Interviewer: What is the target?

Designer: It is an SCP2 domain-containing protein from Eubacteriales, possibly just one domain of it.

Interviewer: We start from these sequences.

Target: MTYRECLDYFNELSLHKNIDGLQDDTYFQFDVIGRDSGHFYIHLKDDTFEVSLGEYKQRNVQFIVTVSCLEKVINGVMDPIYAYATGKLNITGDVSLGRNFLSRIIKD

Minibinder: SSIIEEVEDALFEIFVEYRQNKRIDYEKVYEIIEILRELIEEAKAEGDDDLVEFLERFLEVLQEAL

Folding the sequences together gives this model.
């Protein structure tokens, strides 16, 4: 998966995915690192979300991760708790909110 | 919630404490290791190889923290 394919995944997911049970009006920053890198953030509001390019400094949660690790997490190949424990995924800010958001975006 | 979900929540709390504060709650680690061992034996008896692998990865991480 490339960085662009990762963005496409979240944009497609935003068209039909509802995410309930999380704190409303929250921002999740994704700082994708490595050779294929970029920045985007997700605004969760009214159980839906929008994807925006760049950095939102007022974010509630920041994820720092390679596109390879993010792909494995999204596809259910690597558990996000395991990725966090081993340092492949870093979560800053409201870490519990970050964990709960990731669990909702995993492919079926 | 299932026992697996409760174990995942406990693991997350241990890892957050370590990652954020460089502290290990050894009493909780030992407790979770024993629970993981029991769950692994049950998963093996049921032939659930994916669950065995999942649980064993976490057991290995906890044992290395000791």
């Amino acid at each position: 998966m490339t960085y662009r394919e990762c963005l496409d995944y979240f944009n497609e997911l935003s068209l039909h995915k509802n995410i309930d049970g999380l704190q409303d009006d929250t921002y999740f920053q994704f700082d994708v690192i490595g050779r294929d890198s970029g920045h985007f953030y997700i605004h969760l509001k009214d159980d839906t979300f929008e994807v925006s390019l760049g950095e939102y400094k007022q974010r509630n949660v920041q994820f720092i991760v390679t596109v390879s690790c993010l792909e494995k997490v999204i596809n259910g190949v690597m558990d996000p708790i395991y990725a966090y424990a081993t340092g492949k995924l870093n979560i800053t800010g409201d870490v519990s909110l970050g964990r709960n958001f990731l669990s909702r975006i995993i492919k079926d | 919630s299932s026992i697996i979900e409760e174990v995942e929540d406990a693991l997350f709390e241990i890892f957050v404490e370590y990652r954020q504060n460089k502290r290990i709650d050894y009493e909780k680690v030992y407790e979770i290791i024993e629970i993981l061992r029991e769950l692994i034996e049950e998963a093996k008896a049921e032939g659930d190889d994916d669950l065995v692998e999942f649980l064993e990865r976490f057991l290995e991480v906890l044992q290395e923290a000791l």

Where do they meet?

Designer: The binder's first and third helices face target residues Ile81, Tyr82, Tyr84, Ala85, Thr86, Val95, Ser96 and Arg99 in helices, and Asp79 and Gly87 in loops. The binder has 66 residues, so higher numbers always belong to the target. All structures and effects here come from computation, not experiment.

Interviewer: The first round is p.Arg19Lys + p.Phe54Lys. What do those residues touch?

Designer: Arg19 rests on Tyr84 and hydrogen-bonds to its backbone and to Asn90, while Phe54 lies against Asp79. The variant is predicted to bind far better and becomes the running best. Lys19 keeps the Tyr84 contacts and trades Asn90 for Ala85, and Lys54 forms a salt bridge with Asp79. A positive charge plausibly suits that carboxylate better than a ring, though either mutation could be responsible.

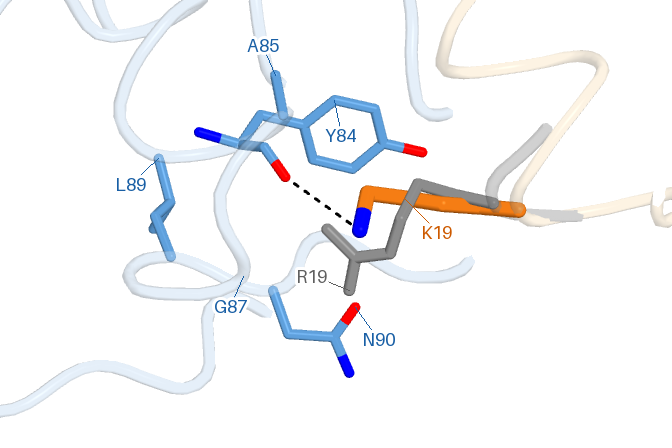
p.Arg19Lys near target Tyr84, Ala85 and Asn90, with the old side chain gray, the new one orange and target residues blue. The close-ups each come from a single predicted structure, whose polar contacts are dashed; some don't hold up in repeat predictions, and the text doesn't count them.

Interviewer: What about p.Phe12Tyr + p.Phe15Val + p.Lys19Val?

Designer: Phe12 sits against Tyr84, Val95 and Arg99, and both Phe15 and Lys19 touch Tyr84 and Ala85. The modelled interaction gets much weaker, so the running best stands. Tyr12 leaves Tyr84 and hydrogen-bonds to the Ser96 backbone. Val15 keeps its partners, but Val19 loses Ala85 and cannot make lysine's hydrogen bond. A loosened hold on Tyr84 is the likely cost.

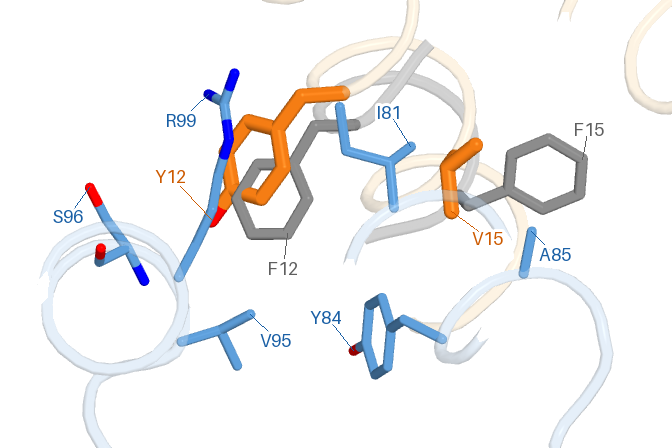
p.Phe12Tyr + p.Phe15Val beside Tyr84, Ala85, Val95 and Ser96.

Interviewer: And p.Asp9Asn + p.Phe15Val + p.Tyr26Lys + p.Phe58Tyr?

Designer: Asp9 has a salt bridge with Arg99, Phe15 touches Tyr84 and Ala85, and Phe58 touches Asp79 and Ile81. Tyr26, in the second helix, has no lasting contact. The calculation favors this set, making it the running best. Asn9 hydrogen-bonds to Arg99 and Val15 keeps its partners. Tyr58 retains the ring's packing and adds a hydrogen bond to Asp79, which may offset the loss of the Lys54 salt bridge. Valine at 15 is evidently tolerable, pointing to positions 12 and 19 in the previous round.

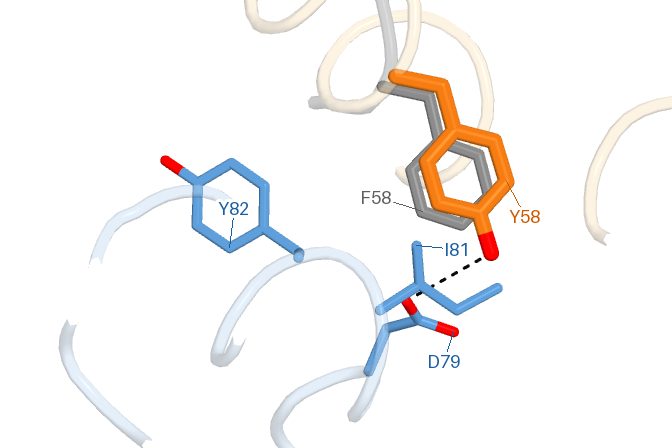
p.Phe58Tyr with Asp79, Ile81 and Tyr82.

Interviewer: How does p.Phe12Met + p.Gln20Asn + p.Glu60Val fare?

Designer: Phe12 now spans Tyr84, Val95, Ser96 and Arg99, while Gln20 only grazes Val95, and Glu60 grazes Tyr82. The predicted effect is negative, and the set is dropped. Met12 touches just Ile81 and Tyr84, and Asn20 and Val60 make no stable contact. A flexible chain probably covers this patch less well than a flat ring.

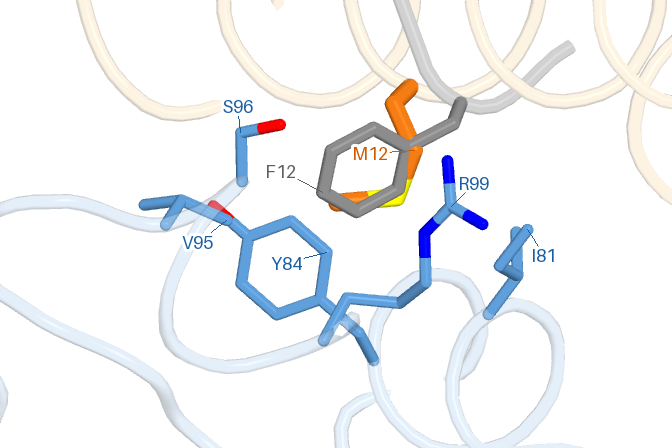
p.Phe12Met among Ile81, Tyr84, Val95, Ser96 and Arg99.

Interviewer: What happens with p.Glu8Tyr + p.Asn9Tyr?

Designer: Glu8 leans on Ile81, close to the like charge of Asp79, and Asn9 hydrogen-bonds to Arg99. By the model, the variant is far less likely to bind, and it is discarded. It has no reliable placement on the target, so crowding by the adjacent rings is only a guess.

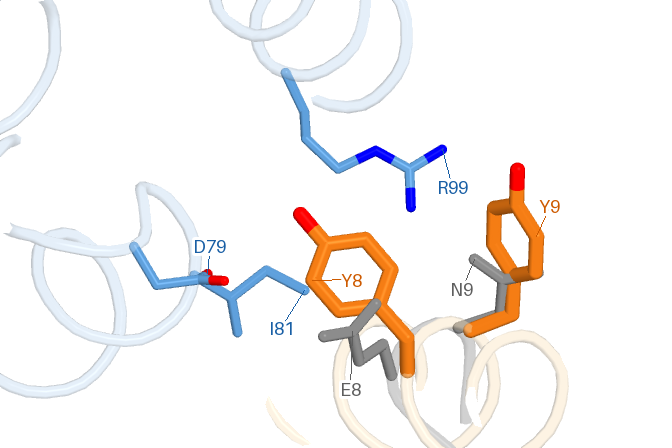
p.Glu8Tyr + p.Asn9Tyr with Asp79, Ile81 and Arg99.

Interviewer: Next is p.Val16Ile + p.Lys54Arg + p.Arg57Ile + p.Tyr58Phe.

Designer: Val16 brushes Tyr84 and Val95, Lys54 brushes Asp79, and Arg57 lies on Tyr82. Tyr58 contacts Ile81 and hydrogen-bonds to Asp79. This combination is strongly disfavored by the calculation and left behind. Ile16 meets Val95, Arg54 still hardly reaches Asp79, and Ile57 stays on Tyr82. Phe58 loses Ile81 and the hydrogen bond, so Asp79 lacks a firm polar partner, a plausible contributor.

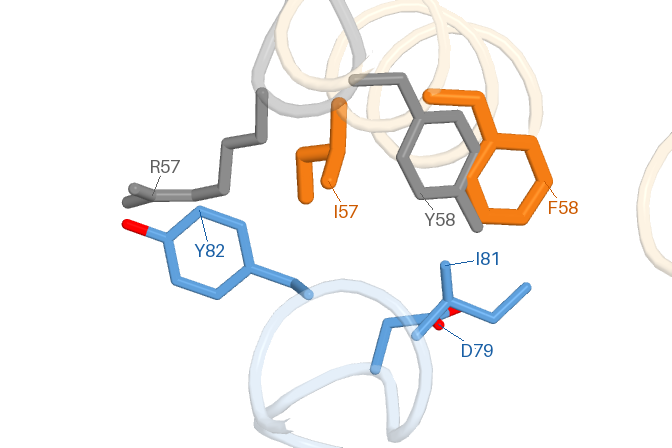
p.Tyr58Phe + p.Arg57Ile beside Asp79, Ile81 and Tyr82.

Interviewer: What of p.Ile3Pro + p.Glu8Gln + p.Glu38Gly?

Designer: Only Glu8 has a steady contact, on Ile81 near Asp79. Predicted binding is about the same, and the running best stays. Gln8 keeps Ile81 and removes the like charge, so that repulsion may be minor.

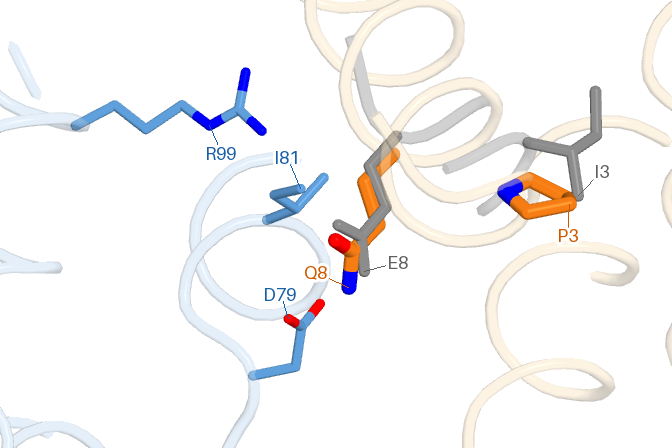
p.Glu8Gln + p.Ile3Pro, with Asp79, Ile81 and Arg99 drawn.

Interviewer: And p.Ile4Leu + p.Arg57Gly + p.Ala65Phe?

Designer: Arg57 rests on Tyr82, while the others have no regular target partner. The modelled interaction gets stronger, and this becomes the running best. Gly57 scarcely touches Tyr82, Leu4 and Phe65 gain no steady contact, and Lys54 now settles against Asp79. Less bulk at 57 may let the third helix seat better, but the contacts don't establish the cause.

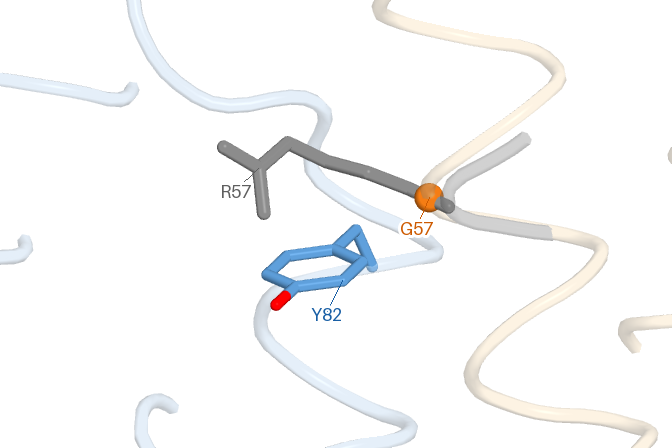
p.Arg57Gly beside Tyr82.

Interviewer: What does p.Ile3Pro + p.Ile14Leu + p.Arg23Pro do?

Designer: None of these residues, including Arg23 in a loop, holds on to the target. The predicted effect is neutral, so they stay as they are. The replacements make no lasting contact either, which probably explains it.

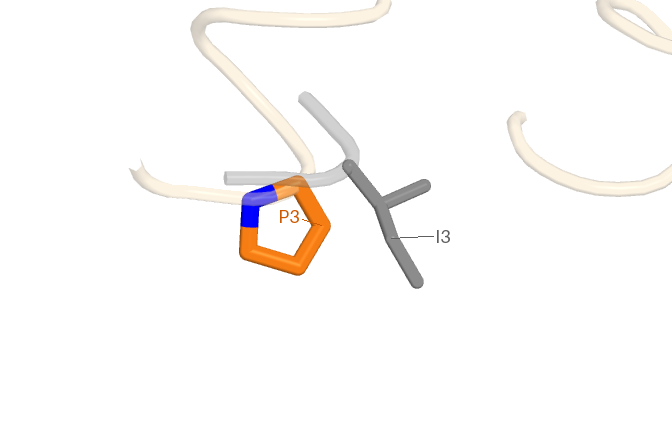
p.Ile3Pro, with no target residue near enough to draw.

Interviewer: How about p.Glu8Gln + p.Ile14Leu?

Designer: Glu8 still sits on Ile81 near Asp79, and Ile14 has no steady partner. The calculation shows no real preference, and neither mutation is kept. Gln8 again preserves the Ile81 contact, suggesting that charge matters little here.

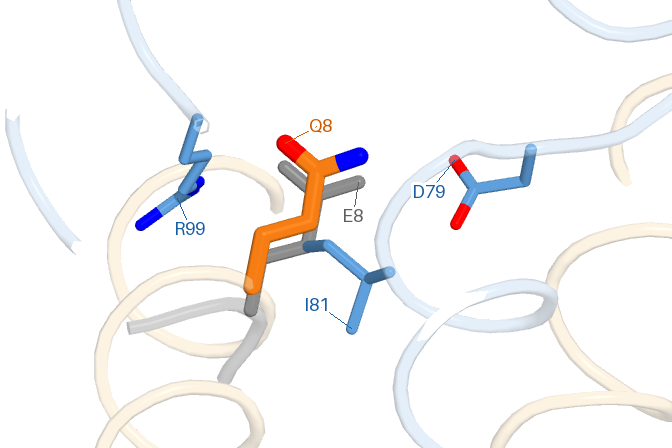
p.Glu8Gln near Asp79, Ile81 and Arg99.

Interviewer: Then p.Glu8Gln + p.Asn9Asp + p.Tyr18Phe + p.Tyr30Arg?

Designer: Glu8 touches Ile81 and Asn9 bonds to Arg99, while neither tyrosine engages the target. The variant is predicted to bind about equally well and is not adopted. Gln8 keeps Ile81 and Asp9 restores the Arg99 salt bridge, but Lys54 slips off Asp79. Arg99 seems to accept an acid or an amide.

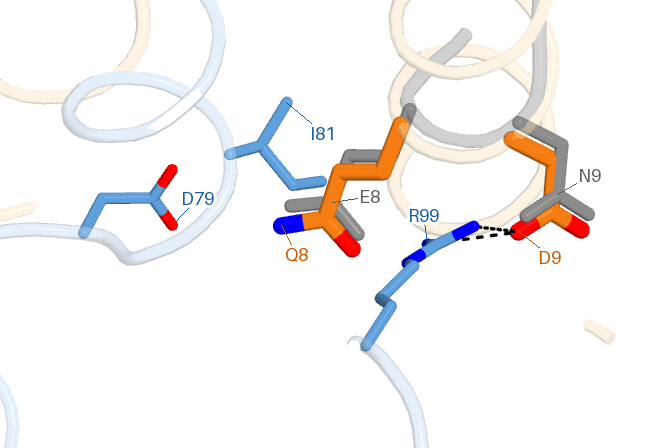
p.Glu8Gln + p.Asn9Asp with Asp79, Ile81 and Arg99.

Interviewer: What comes of p.Gln20Asn + p.Asp25Ser?

Designer: Gln20 skims Val95, and Asp25, in a loop, has no stable contact. The modelled interaction holds level, leaving the running best in place. The shorter Asn20 loses Val95 and Lys19 loses Ala85, so both contacts look dispensable.

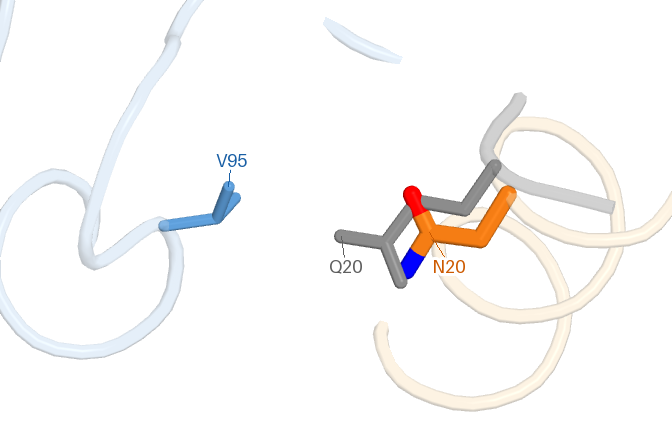
p.Gln20Asn near Val95.

Interviewer: And p.Gln20Asn + p.Tyr30Arg?

Designer: Gln20 has that same light touch, and Tyr30 has no steady one. By the model, binding is about as likely as before, so nothing carries forward. The same contacts disappear. This suggests that p.Gln20Asn was not the main problem when it accompanied p.Phe12Met.

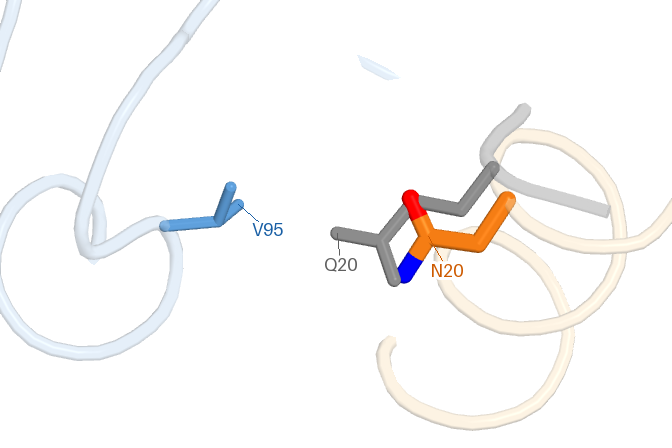
p.Gln20Asn with Val95 alongside.

Interviewer: What about p.Glu5Ala + p.Glu17Lys + p.Glu34Asp?

Designer: None of these glutamates has a consistent target partner. Predicted binding is essentially unchanged, as is the running best. Lys19 again loses Ala85, but the new residues stay out of the interface, presumably why even a charge reversal passes unnoticed.

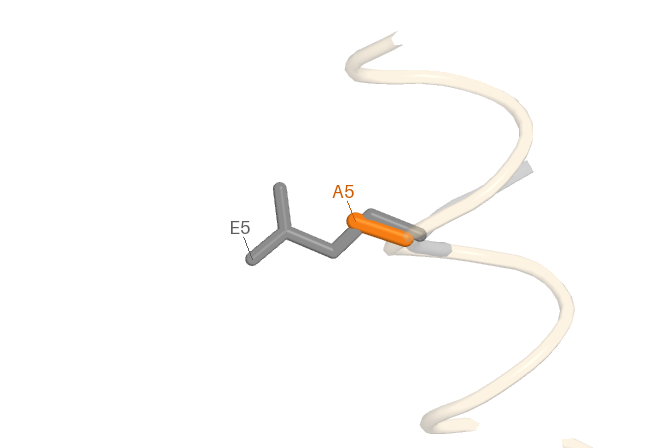
p.Glu5Ala, with no target residue within drawing range.

Interviewer: How does p.Phe12Ser + p.Lys19Arg + p.Glu60Tyr + p.Val61Phe do?

Designer: Phe12 covers its patch between Tyr84 and Arg99, and Lys19 bonds to the Tyr84 backbone. Glu60 now hydrogen-bonds to Tyr82, and Val61 nestles against Tyr82 and Ala85. The predicted effect is strongly negative, and the set is rejected. No dependable pose emerges. Removing the ring at 12 while adding bulk near Tyr82 could spoil the fit, but the causes can't be separated.

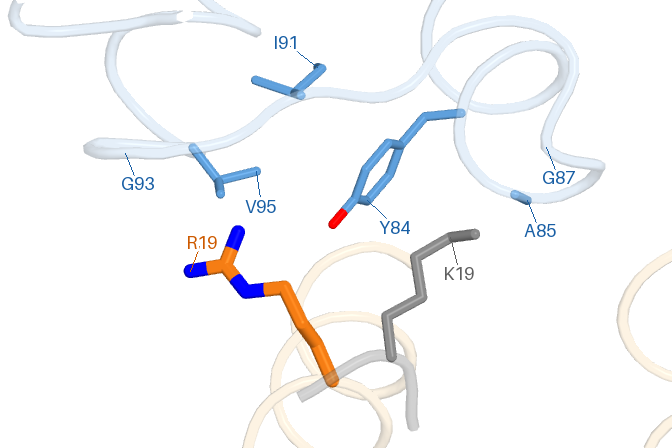
p.Lys19Arg laid onto the earlier design's pose, near Tyr84, Ala85 and Val95.

Interviewer: And p.Val15Met + p.Gly57Trp?

Designer: Val15 touches Tyr84 and Ala85, and Gly57 barely reaches Tyr82. The variant is predicted to bind far worse, so the running best remains. Met15 keeps the same partners and Trp57 presses on Tyr82, while Phe12 loses Ser96. The larger side chains may shift the helices, although the contacts alone don't explain so large a drop.

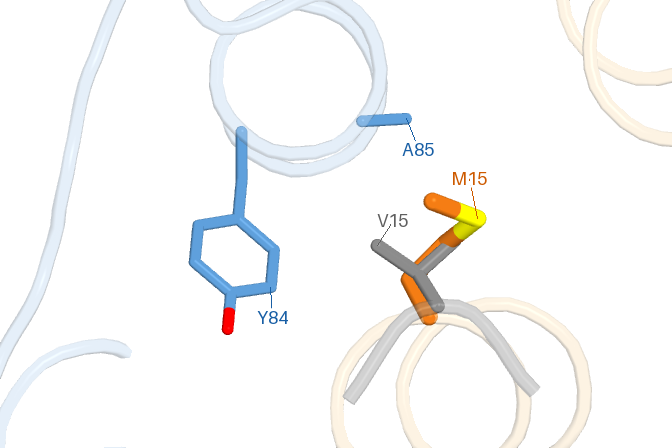
p.Val15Met against Tyr84 and Ala85.

Interviewer: Which design is best overall?

Designer: The one carrying p.Ile4Leu + p.Asp9Asn + p.Phe15Val + p.Arg19Lys + p.Tyr26Lys + p.Phe54Lys + p.Arg57Gly + p.Phe58Tyr + p.Ala65Phe. It is predicted to bind far better than the start, with a confidently modelled interface.

Final sequence: SSILEEVENALFEIVVEYKQNKRIDKEKVYEIIEILRELIEEAKAEGDDDLVEKLEGYLEVLQEFL

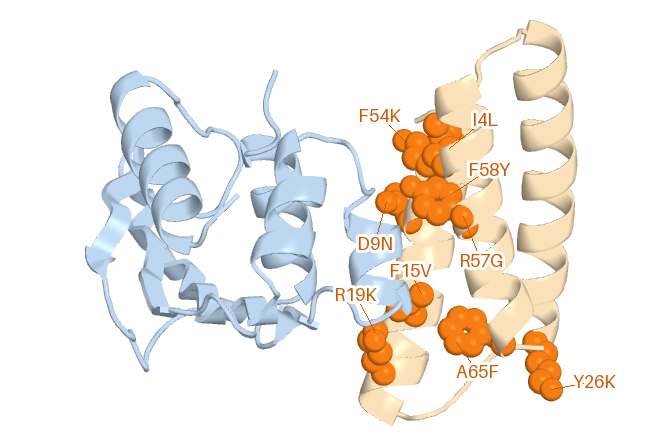
The whole final complex, with the target pale blue, the binder pale orange and side chains that differ from the start as orange spheres.

Interviewer: So what does this target want from a binder?

Designer: On the first helix, the predictions favor phenylalanine at 12, spanning Tyr84, Val95, Ser96 and Arg99, and lysine at 19, reaching the Tyr84 backbone. Leu11 covers Ile81, valines at 15 and 16 meet Tyr84, and an acid or amide works at 8 and 9.

On the third helix, they favor Lys54 and a hydrogen-bonding Tyr58 around Asp79, with Gly57, Glu60 and Val61 facing Tyr82.

They disfavor sets that replace Phe12, remove the Tyr58 hydroxyl, put rings at both 8 and 9, or add hydrophobic bulk at 57 or 61. Mutations confined to positions outside the interface make little predicted difference. Since every round changes several residues together, each single-position preference remains an inference.